# A nanobody against the biotinyl-binding domain of glutaconyl-CoA decarboxylase

The starting design was a 124-residue nanobody (VHH) that lay across the strands and adjoining loops of its target, the biotinyl-binding domain of the glutaconyl-CoA decarboxylase gamma subunit from Acidaminococcus fermentans. All structures and binding effects described here were predicted by computation, not measured in a laboratory.

Target sequence: SVTVSAPMPGKILSVNVKPGDKVEAGDVLLILEAMKMQNEIMAPEDGTVSEVRVNAGDTVATGDVMVIL

Starting design: EVQLVESGGGVVQPGGSLRLSCAASGFIFSIAILYWYRQAAGIERELIASINSRGTTQYVDSVKGRFTISRDNSENTMYLQMNSLRAEDTGLYYCAALGFIRLSPGELESALYWGQGTLVTVSS

Predicted complex (target, then binder):
């Protein structure tokens, strides 16, 4: 499995994937607003989304798992 | 082991320019999100620029138009071109990466990695 964790505290602006979606390396999984910037969090490799643990509007802390491929 | 090594810091007059480099190893650079942070004395470290794996950039307002982040995936290196420097740009500049490492066949782990920083002093 591949875990994609929050690199910093912030707010989830959107989630672009759902469980079962196929993704390629570089595809945007979600948008994290942190430090007055919108950060596109991308898939690190090709795969299928196993879990999405966040929703738009959620606040996350550094290290919180957001998506599992 | 992950390494992020900044270079290019120094003393420069207001209005001057510097180019910072961040040499990286130990993680999958081509798909990492890369960041520059800075920290002035008495202030918390702030994110000032980011660049994603597709080359899309974002900047905070205070540096927009003056600083340019870029990356060279063939050299595993990120850059920050700083023009029109001001006294308030003085600080310790860190590169950071949201990167992935292979723990085992079929398993990758993500984390935020940090460099040690390079000092930029803008003074007349």
């Amino acid at each position: 499995s591949v875990t994609v964790s929050a690199p910093m505290p912030g707010k989830i602006l959107s989630v672009n994937v759902k469980p079962g979606d196929k993704v390629e390396a570089g595809d945007v999984l979600l948008i994290l607003e942190a430090m007055k910037m919108q950060n596109e969090i991308m898939a690190p490799e090709d795969g299928t989304v196993s879990e999405v643990r966040v929703n738009a509007g959620d606040t996350v802390a550094t290290g919180d798992v957001m998506v599992i491929l | 082991e992950v390494q992020l090594v900044e270079s290019g810091g120094g003393v420069v007059q207001p209005g001057g320019s510097l180019r910072l480099s961040c040499a990286a190893s130990g993680f999958i650079f081509s798909i990492a999100i890369l960041y520059w942070y800075r920290q002035a004395a008495g202030i918390e470290r702030e994110l000032i620029a980011s660049i994603n794996s597709r080359g899309t950039t974002q900047y905070v307002d205070s540096v927009k138009g003056r600083f340019t982040i870029s990356r060279d995936n063939s050299e595993n290196t990120m850059y920050l071109q700083m023009n029109s420097l001001r006294a308030e740009d003085t600080g310790l500049y860190y590169c950071a990466a949201l990167g992935f490492i292979r723990l085992s066949p079929g398993e990758l782990e993500s984390a935020l990695y940090w460099g040690q920083g390079t000092l930029v002093t803008v003074s007349s």

Numbering is sequential along each chain and follows no antibody scheme. The binder's CDR3 loop covered the target's first strand and nearby loops: L98 touched target P7, F100 touched V4 and P44, and L108 touched V2 and E45. Binder S110 hydrogen-bonded to the backbone of target S5, and R102 formed a salt bridge with target E45.

In CDR1, I31 met target P44 and I33 met target E40. In CDR2, N52 hydrogen-bonded to target E40, and Q58 to the backbone of target Q38. Framework residues Y37 and L47 rested against target M35.

## Step 1: R102H

The CDR3 mutation R102H left predicted binding about the same and was not kept. Arginine had paired with target E45, whereas the shorter, mostly neutral histidine found no lasting partner. Either the salt bridge contributed little, or new contacts with target P7 and M8 offset its loss.

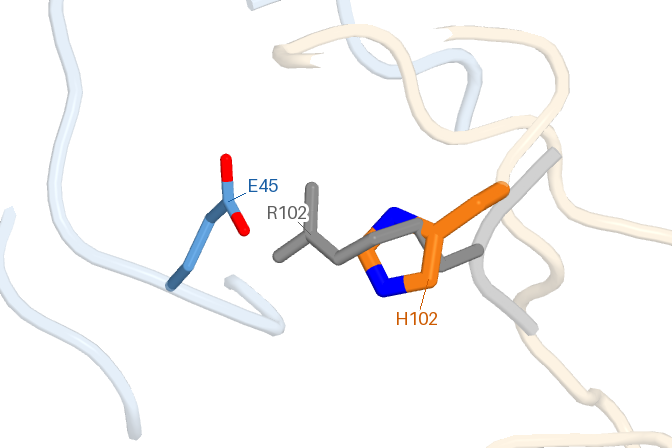
R102H beside target E45, with the old side chain in gray, the new one in orange and the target in blue. Dashes in these pictures mark polar contacts in a single prediction; the discussion ignores those that don't recur across predictions.

## Step 2: E109Y and S110Q

Together, E109Y and S110Q in CDR3 made no appreciable difference to predicted binding, and the starting design stood. Neither residue at position 109 held a steady contact. Glutamine at 110 kept serine's hydrogen bond to the target S5 backbone and added packing against V4, but binder R102 lost its salt bridge.

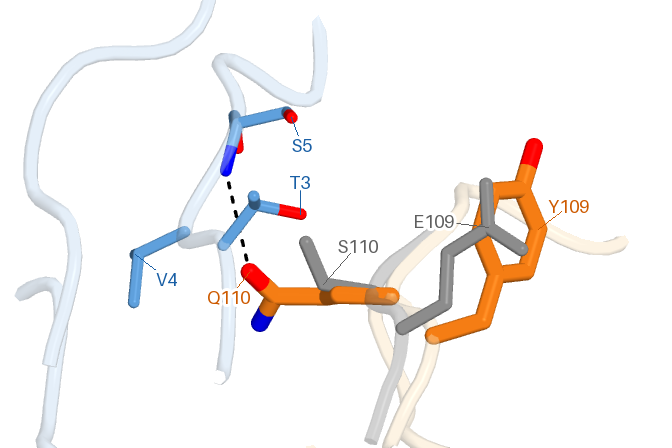
S110Q and E109Y with target T3, V4 and S5.

## Step 3: I31M and Q58W

Combining I31M in CDR1 with Q58W in CDR2 was predicted to weaken binding, and both were dropped. Isoleucine had touched target P44, and glutamine had bonded to the target Q38 backbone. The mutant could not be placed reliably on the target, so there were no new contacts to explain the decline.

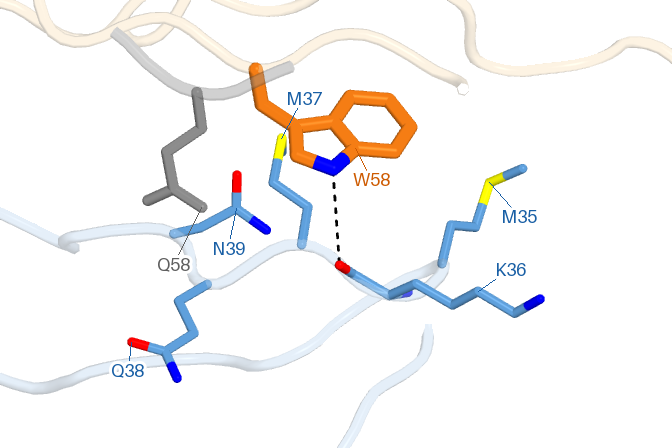
Q58W with the target stretch from M35 to N39.

## Step 4: A32D, Q58K and L98Y

A32D in CDR1, Q58K in CDR2 and L98Y in CDR3 were together predicted to boost binding greatly, giving a new best design so far. Tyrosine at 98 kept leucine's contact with target P7, reached I41 and hydrogen-bonded to the S5 backbone. A ring tipped with a hydroxyl suits such a site, where nonpolar side chains lie beside accessible backbone.

Aspartate at 32 touched target M42, where alanine had made no steady contact. Lysine at 58 gave up glutamine's backbone hydrogen bond but lay against target M37 and Q38. Elsewhere, binder F29 replaced I31 against target P44. Because the mutations arrived together, none could be credited alone.

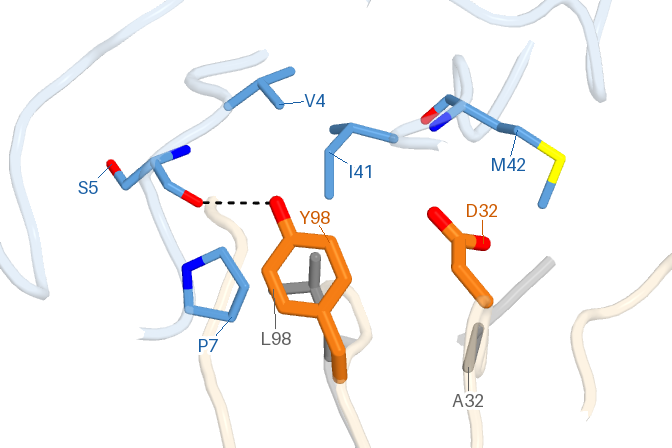
L98Y and A32D with target V4, S5, P7, I41 and M42.

## Step 5: G55L

With G55L in CDR2, the design was about as likely to bind, by the model, as the best design so far, and glycine stayed. Neither residue engaged the target steadily, so the added nonpolar surface apparently had nothing to cover.

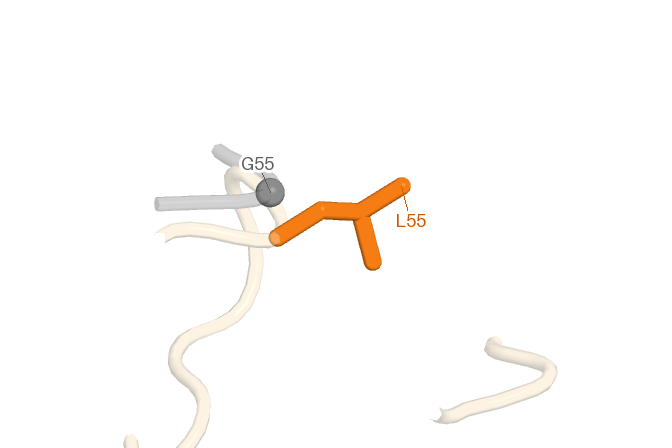
G55L, with no target residue near enough to be drawn.

## Step 6: F29D and Y98W

F29D in CDR1 and Y98W in CDR3 were predicted to diminish binding and were discarded. Aspartate lost phenylalanine's packing against target P44 and E45. Tryptophan still covered target P7 and I41 and added V4, but lacked tyrosine's hydrogen bond to the S5 backbone. That loss, or an acid introduced near target E45, may have been responsible.

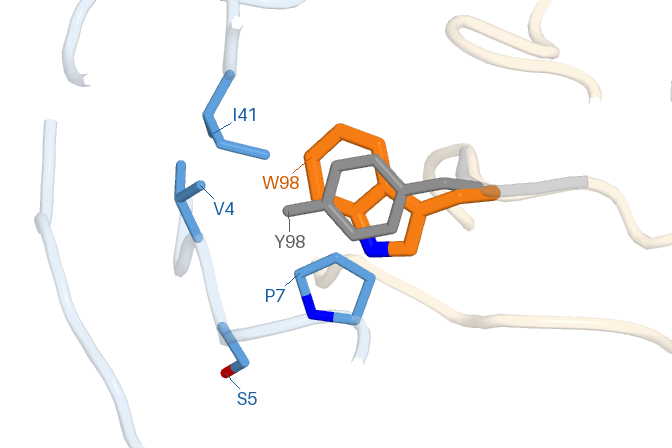
Y98W with target V4, S5, P7 and I41.

## Step 7: N52Y

N52Y in CDR2 was predicted to strengthen binding slightly and was carried forward. Asparagine had hydrogen-bonded to target E40 and touched M42. Tyrosine lay against both and bonded to the E40 backbone, while binder K58 gained a salt bridge with E40. The ring plausibly added packing while leaving the target's carboxylate available to the lysine.

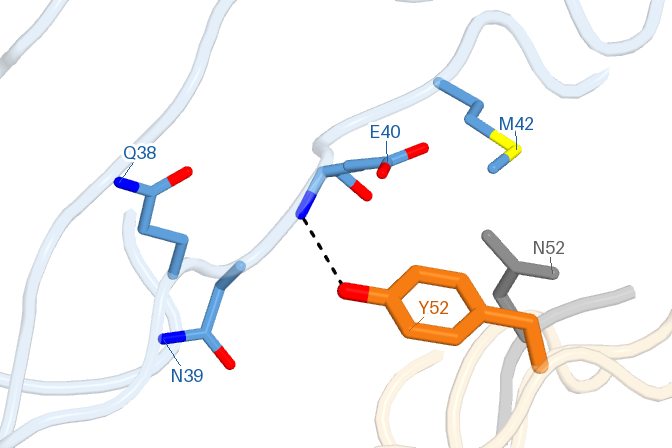
N52Y with target Q38, N39, E40 and M42.

## Step 8: F29S, K58N and G106S

Predicted binding hardly moved with F29S, K58N and G106S, one in each CDR, and none was retained. Serine at 29 let go of target P44. Asparagine at 58 still touched target M37 but lost lysine's polar links to Q38 and E40. Position 106 kept its bond to target S1, which ran from backbone to backbone. The contacts did not explain why the losses cost so little.

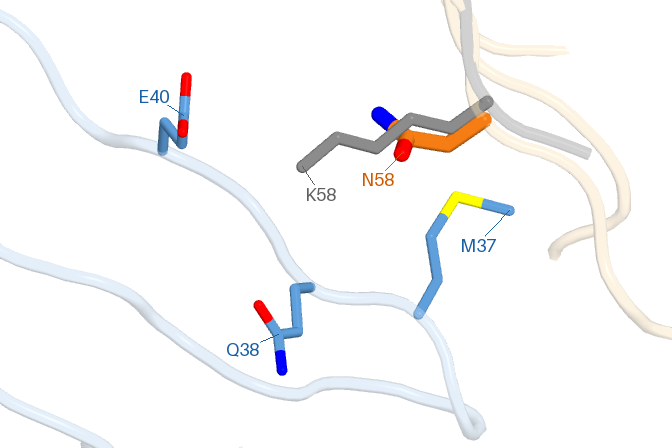
K58N with target M37, Q38 and E40.

## Step 9: F29S, Y52N and G106T

F29S, Y52N and G106T, again spanning the CDRs, made the design far less likely to bind, by the model, and were rejected. Serine at 29 only grazed target P44, and asparagine at 52 kept little of tyrosine's contact with target E40 and M42. Binder K58 also lost its links to target Q38 and E40, although threonine at 106 preserved the backbone bond to target S1. A loosening of CDR2 was a plausible cause, but no single mutation could be blamed.

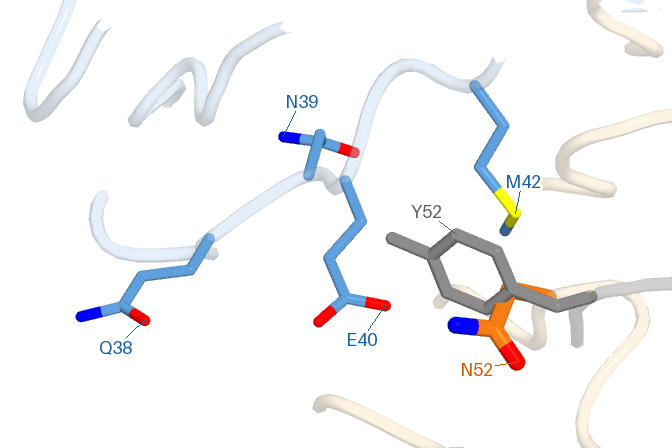
Y52N with target Q38, N39, E40 and M42.

## Step 10: Y52N and K58N

The CDR2 pair Y52N and K58N was predicted to leave binding essentially unchanged and was not adopted. Asparagine at 52 hydrogen-bonded to target E40 and touched M42. Asparagine at 58 lost the salt bridge but held on to target M37 and the Q38 backbone. New contacts between binder D32 and target M42 may have compensated.

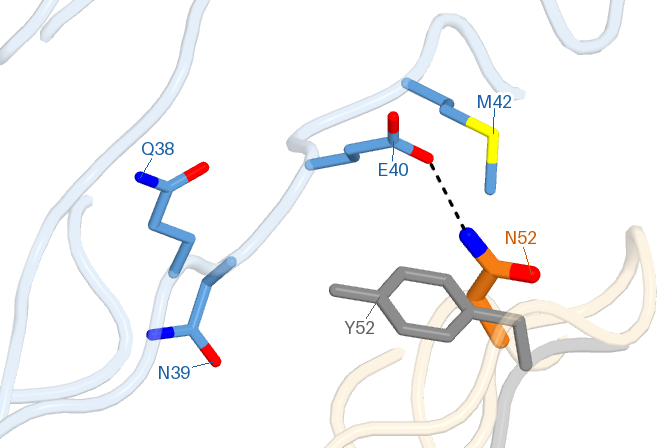
Y52N alongside target Q38, N39, E40 and M42.

## Step 11: Y35T

Y35T in CDR1 was predicted to weaken binding sharply, so tyrosine remained. It had rested against target M8 and hydrogen-bonded to N39, and the much shorter threonine did neither. Binder K58, Y98 and L112 also lost contacts, with target E40, I41 and P7 respectively. Since this was a lone mutation, the spread of losses suggested that Y35 helped seat the surrounding interface.

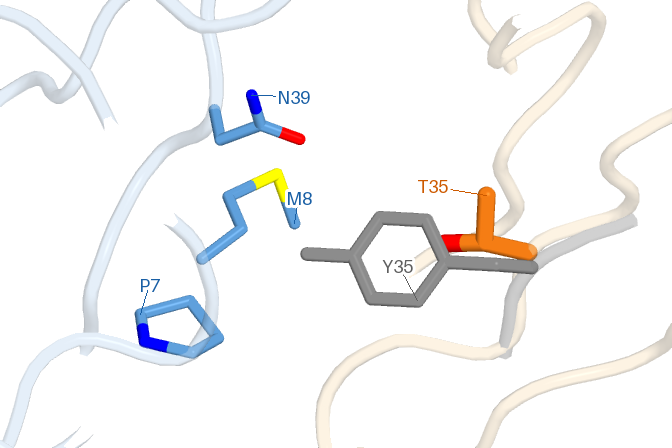
Y35T with target P7, M8 and N39.

## Step 12: E107L

The CDR3 mutation E107L had little effect on predicted binding and was set aside. Glutamate had only brushed target S1, while leucine packed against it. A small, polar residue at the end of a chain probably offered leucine little surface to bury.

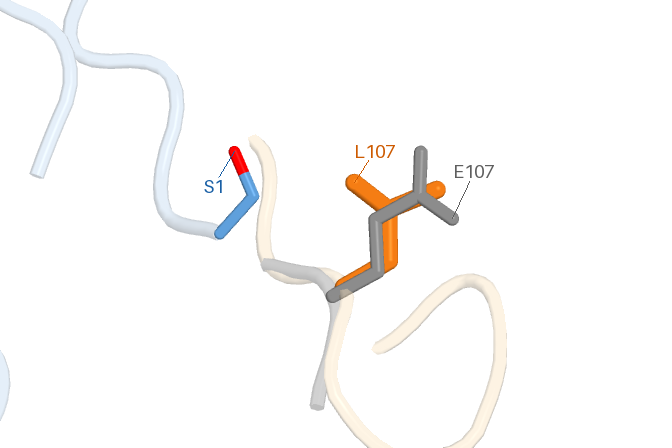
E107L beside target S1.

## Step 13: E109L

E109L, also in CDR3, was predicted neither to boost nor to diminish binding, and the best design so far stood. Leucine turned a glancing contact with target T3 into packing. However, binder F29 and L108 came away from target P44, and Y98 from target I41, perhaps cancelling any gain.

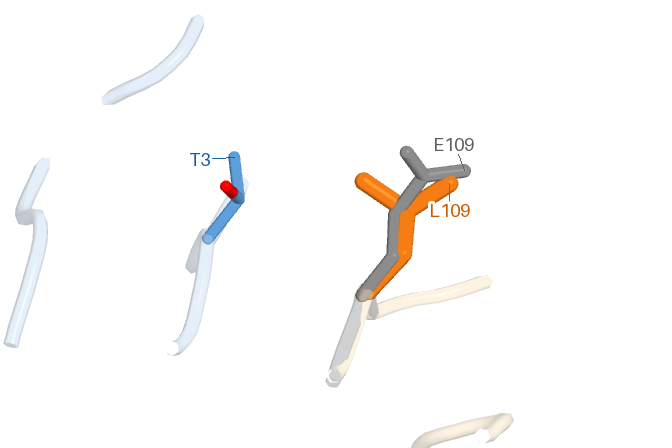
E109L beside target T3.

## Step 14: E107Y and L112V

With E107Y and L112V in CDR3, the design was slightly more likely to bind, by the model, and both were carried forward. Tyrosine lay against target S1, which glutamate had scarcely reached, and the smaller valine preserved leucine's contact with target P7. The gain could have come from the ring's broad face, a better fit at P7, or both.

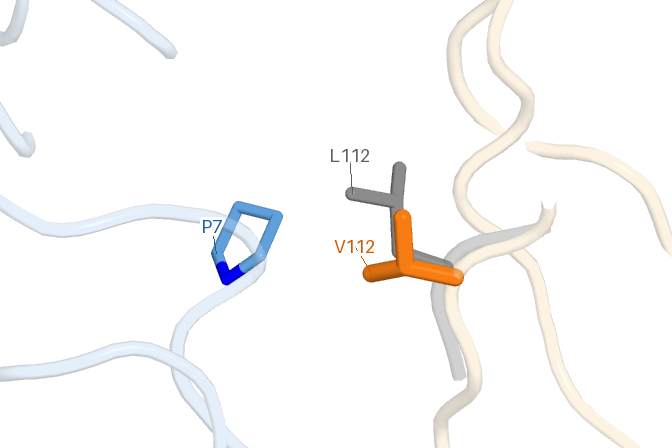
L112V beside target P7.

## Step 15: Y52N

On its own, Y52N in CDR2 was predicted to diminish binding, and tyrosine was retained. Asparagine still bonded to target E40 and touched M42, but lost the ring's packing on E40 and the bond to its backbone. Binder R54 exchanged its salt bridge with target E40 for contacts with target G26, and K58 lost its bond to the target Q38 backbone. As in step 7, tyrosine appeared to help organize its CDR2 neighbors, although step 10 showed that its advantage depended on context.

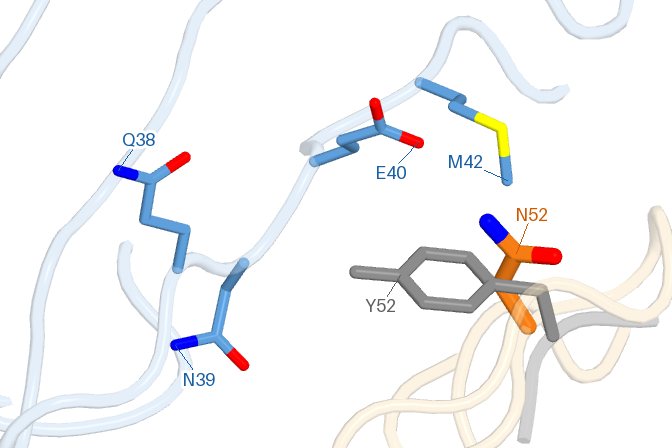
Y52N near target Q38, N39, E40 and M42.

## Step 16: I33Y and Y59V

I33Y in CDR1 with Y59V in CDR2 was predicted to weaken binding greatly, and neither was kept. Isoleucine had only skimmed target E40, whereas the new tyrosine covered N39 and E40 and bonded to the E40 backbone. Binder Y52 lost its own hold on that residue, suggesting that the rings competed for one site. Position 59 stayed marginal to target M37, though an indirect effect of valine could not be excluded.

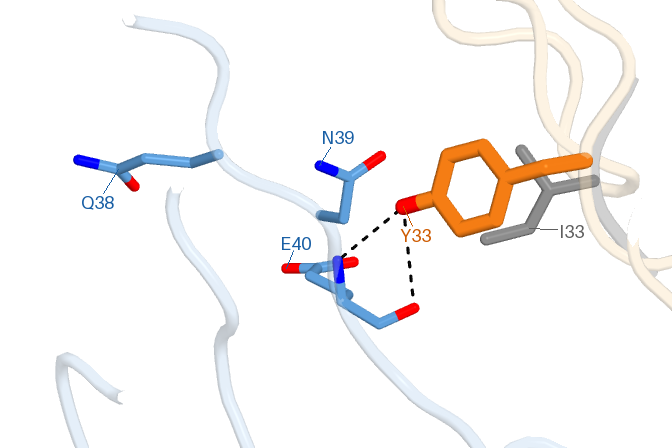
I33Y with target Q38, N39 and E40.

## Step 17: I33H and Y52E

Pairing I33H in CDR1 with Y52E in CDR2 left the design less likely to bind, by the model, and both were dropped. Histidine packed against target E40 more fully than isoleucine had. Glutamate at 52 still touched target M42, but lost tyrosine's backbone bond and placed a negative charge near E40. Binder K58 and R102 lost their salt bridges. Repulsion was a likely contributor, though it was not tested separately.

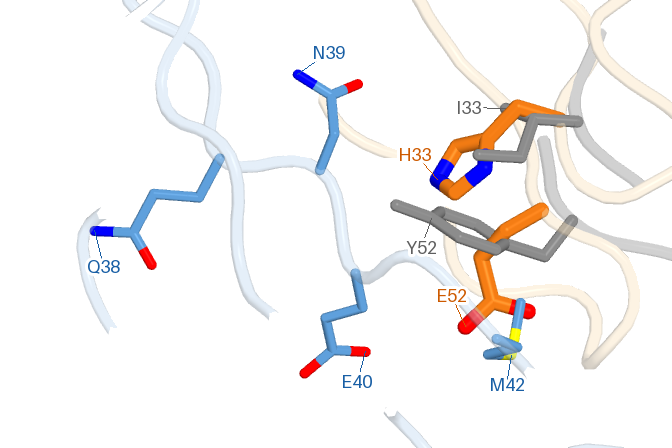
Y52E and I33H with target Q38, N39, E40 and M42.

## The final design and what the target wants

The best design overall came from step 14 and carried A32D, N52Y, Q58K, L98Y, E107Y and L112V. By the model, it was far more likely to bind than the starting design, and its interface was predicted with confidence.

Final design: EVQLVESGGGVVQPGGSLRLSCAASGFIFSIDILYWYRQAAGIERELIASIYSRGTTKYVDSVKGRFTISRDNSENTMYLQMNSLRAEDTGLYYCAAYGFIRLSPGYLESAVYWGQGTLVTVSS

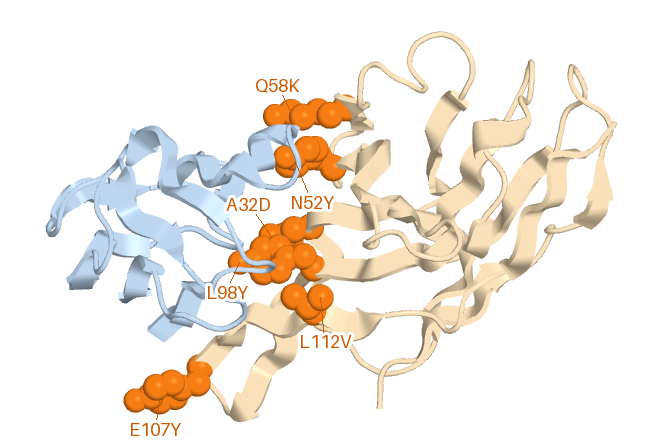
The final complex, with the target in pale blue, the binder in pale orange and side chains that differ from the start as orange spheres.

The predictions favor tyrosines that combine packing with a hydrogen bond: binder Y35 at target M8 and N39, Y52 at target E40 and M42, and Y98 at target S5, P7 and I41. The evidence was strongest for Y35, while Y98 was only ever changed alongside other residues.

Around these, the favored design placed nonpolar side chains on nonpolar target surface, with framework Y37 and L47 at the methionines, and F100, L108 and V112 over the valines and prolines. CDR3 also paired its backbone with target S1 and T3. Basic binder residues R54, K58 and R102 complemented target E40 and E45, although the salt bridges from 58 and 102 could be lost at little predicted cost.

The predictions argue against shortening Y35 and, less certainly because the mutations came in pairs, against acids at binder positions 29 and 52, tryptophan at 58 or 98, and a tyrosine at 33 beside Y52. Leucine at peripheral positions 55, 107 and 109 brought no predicted benefit.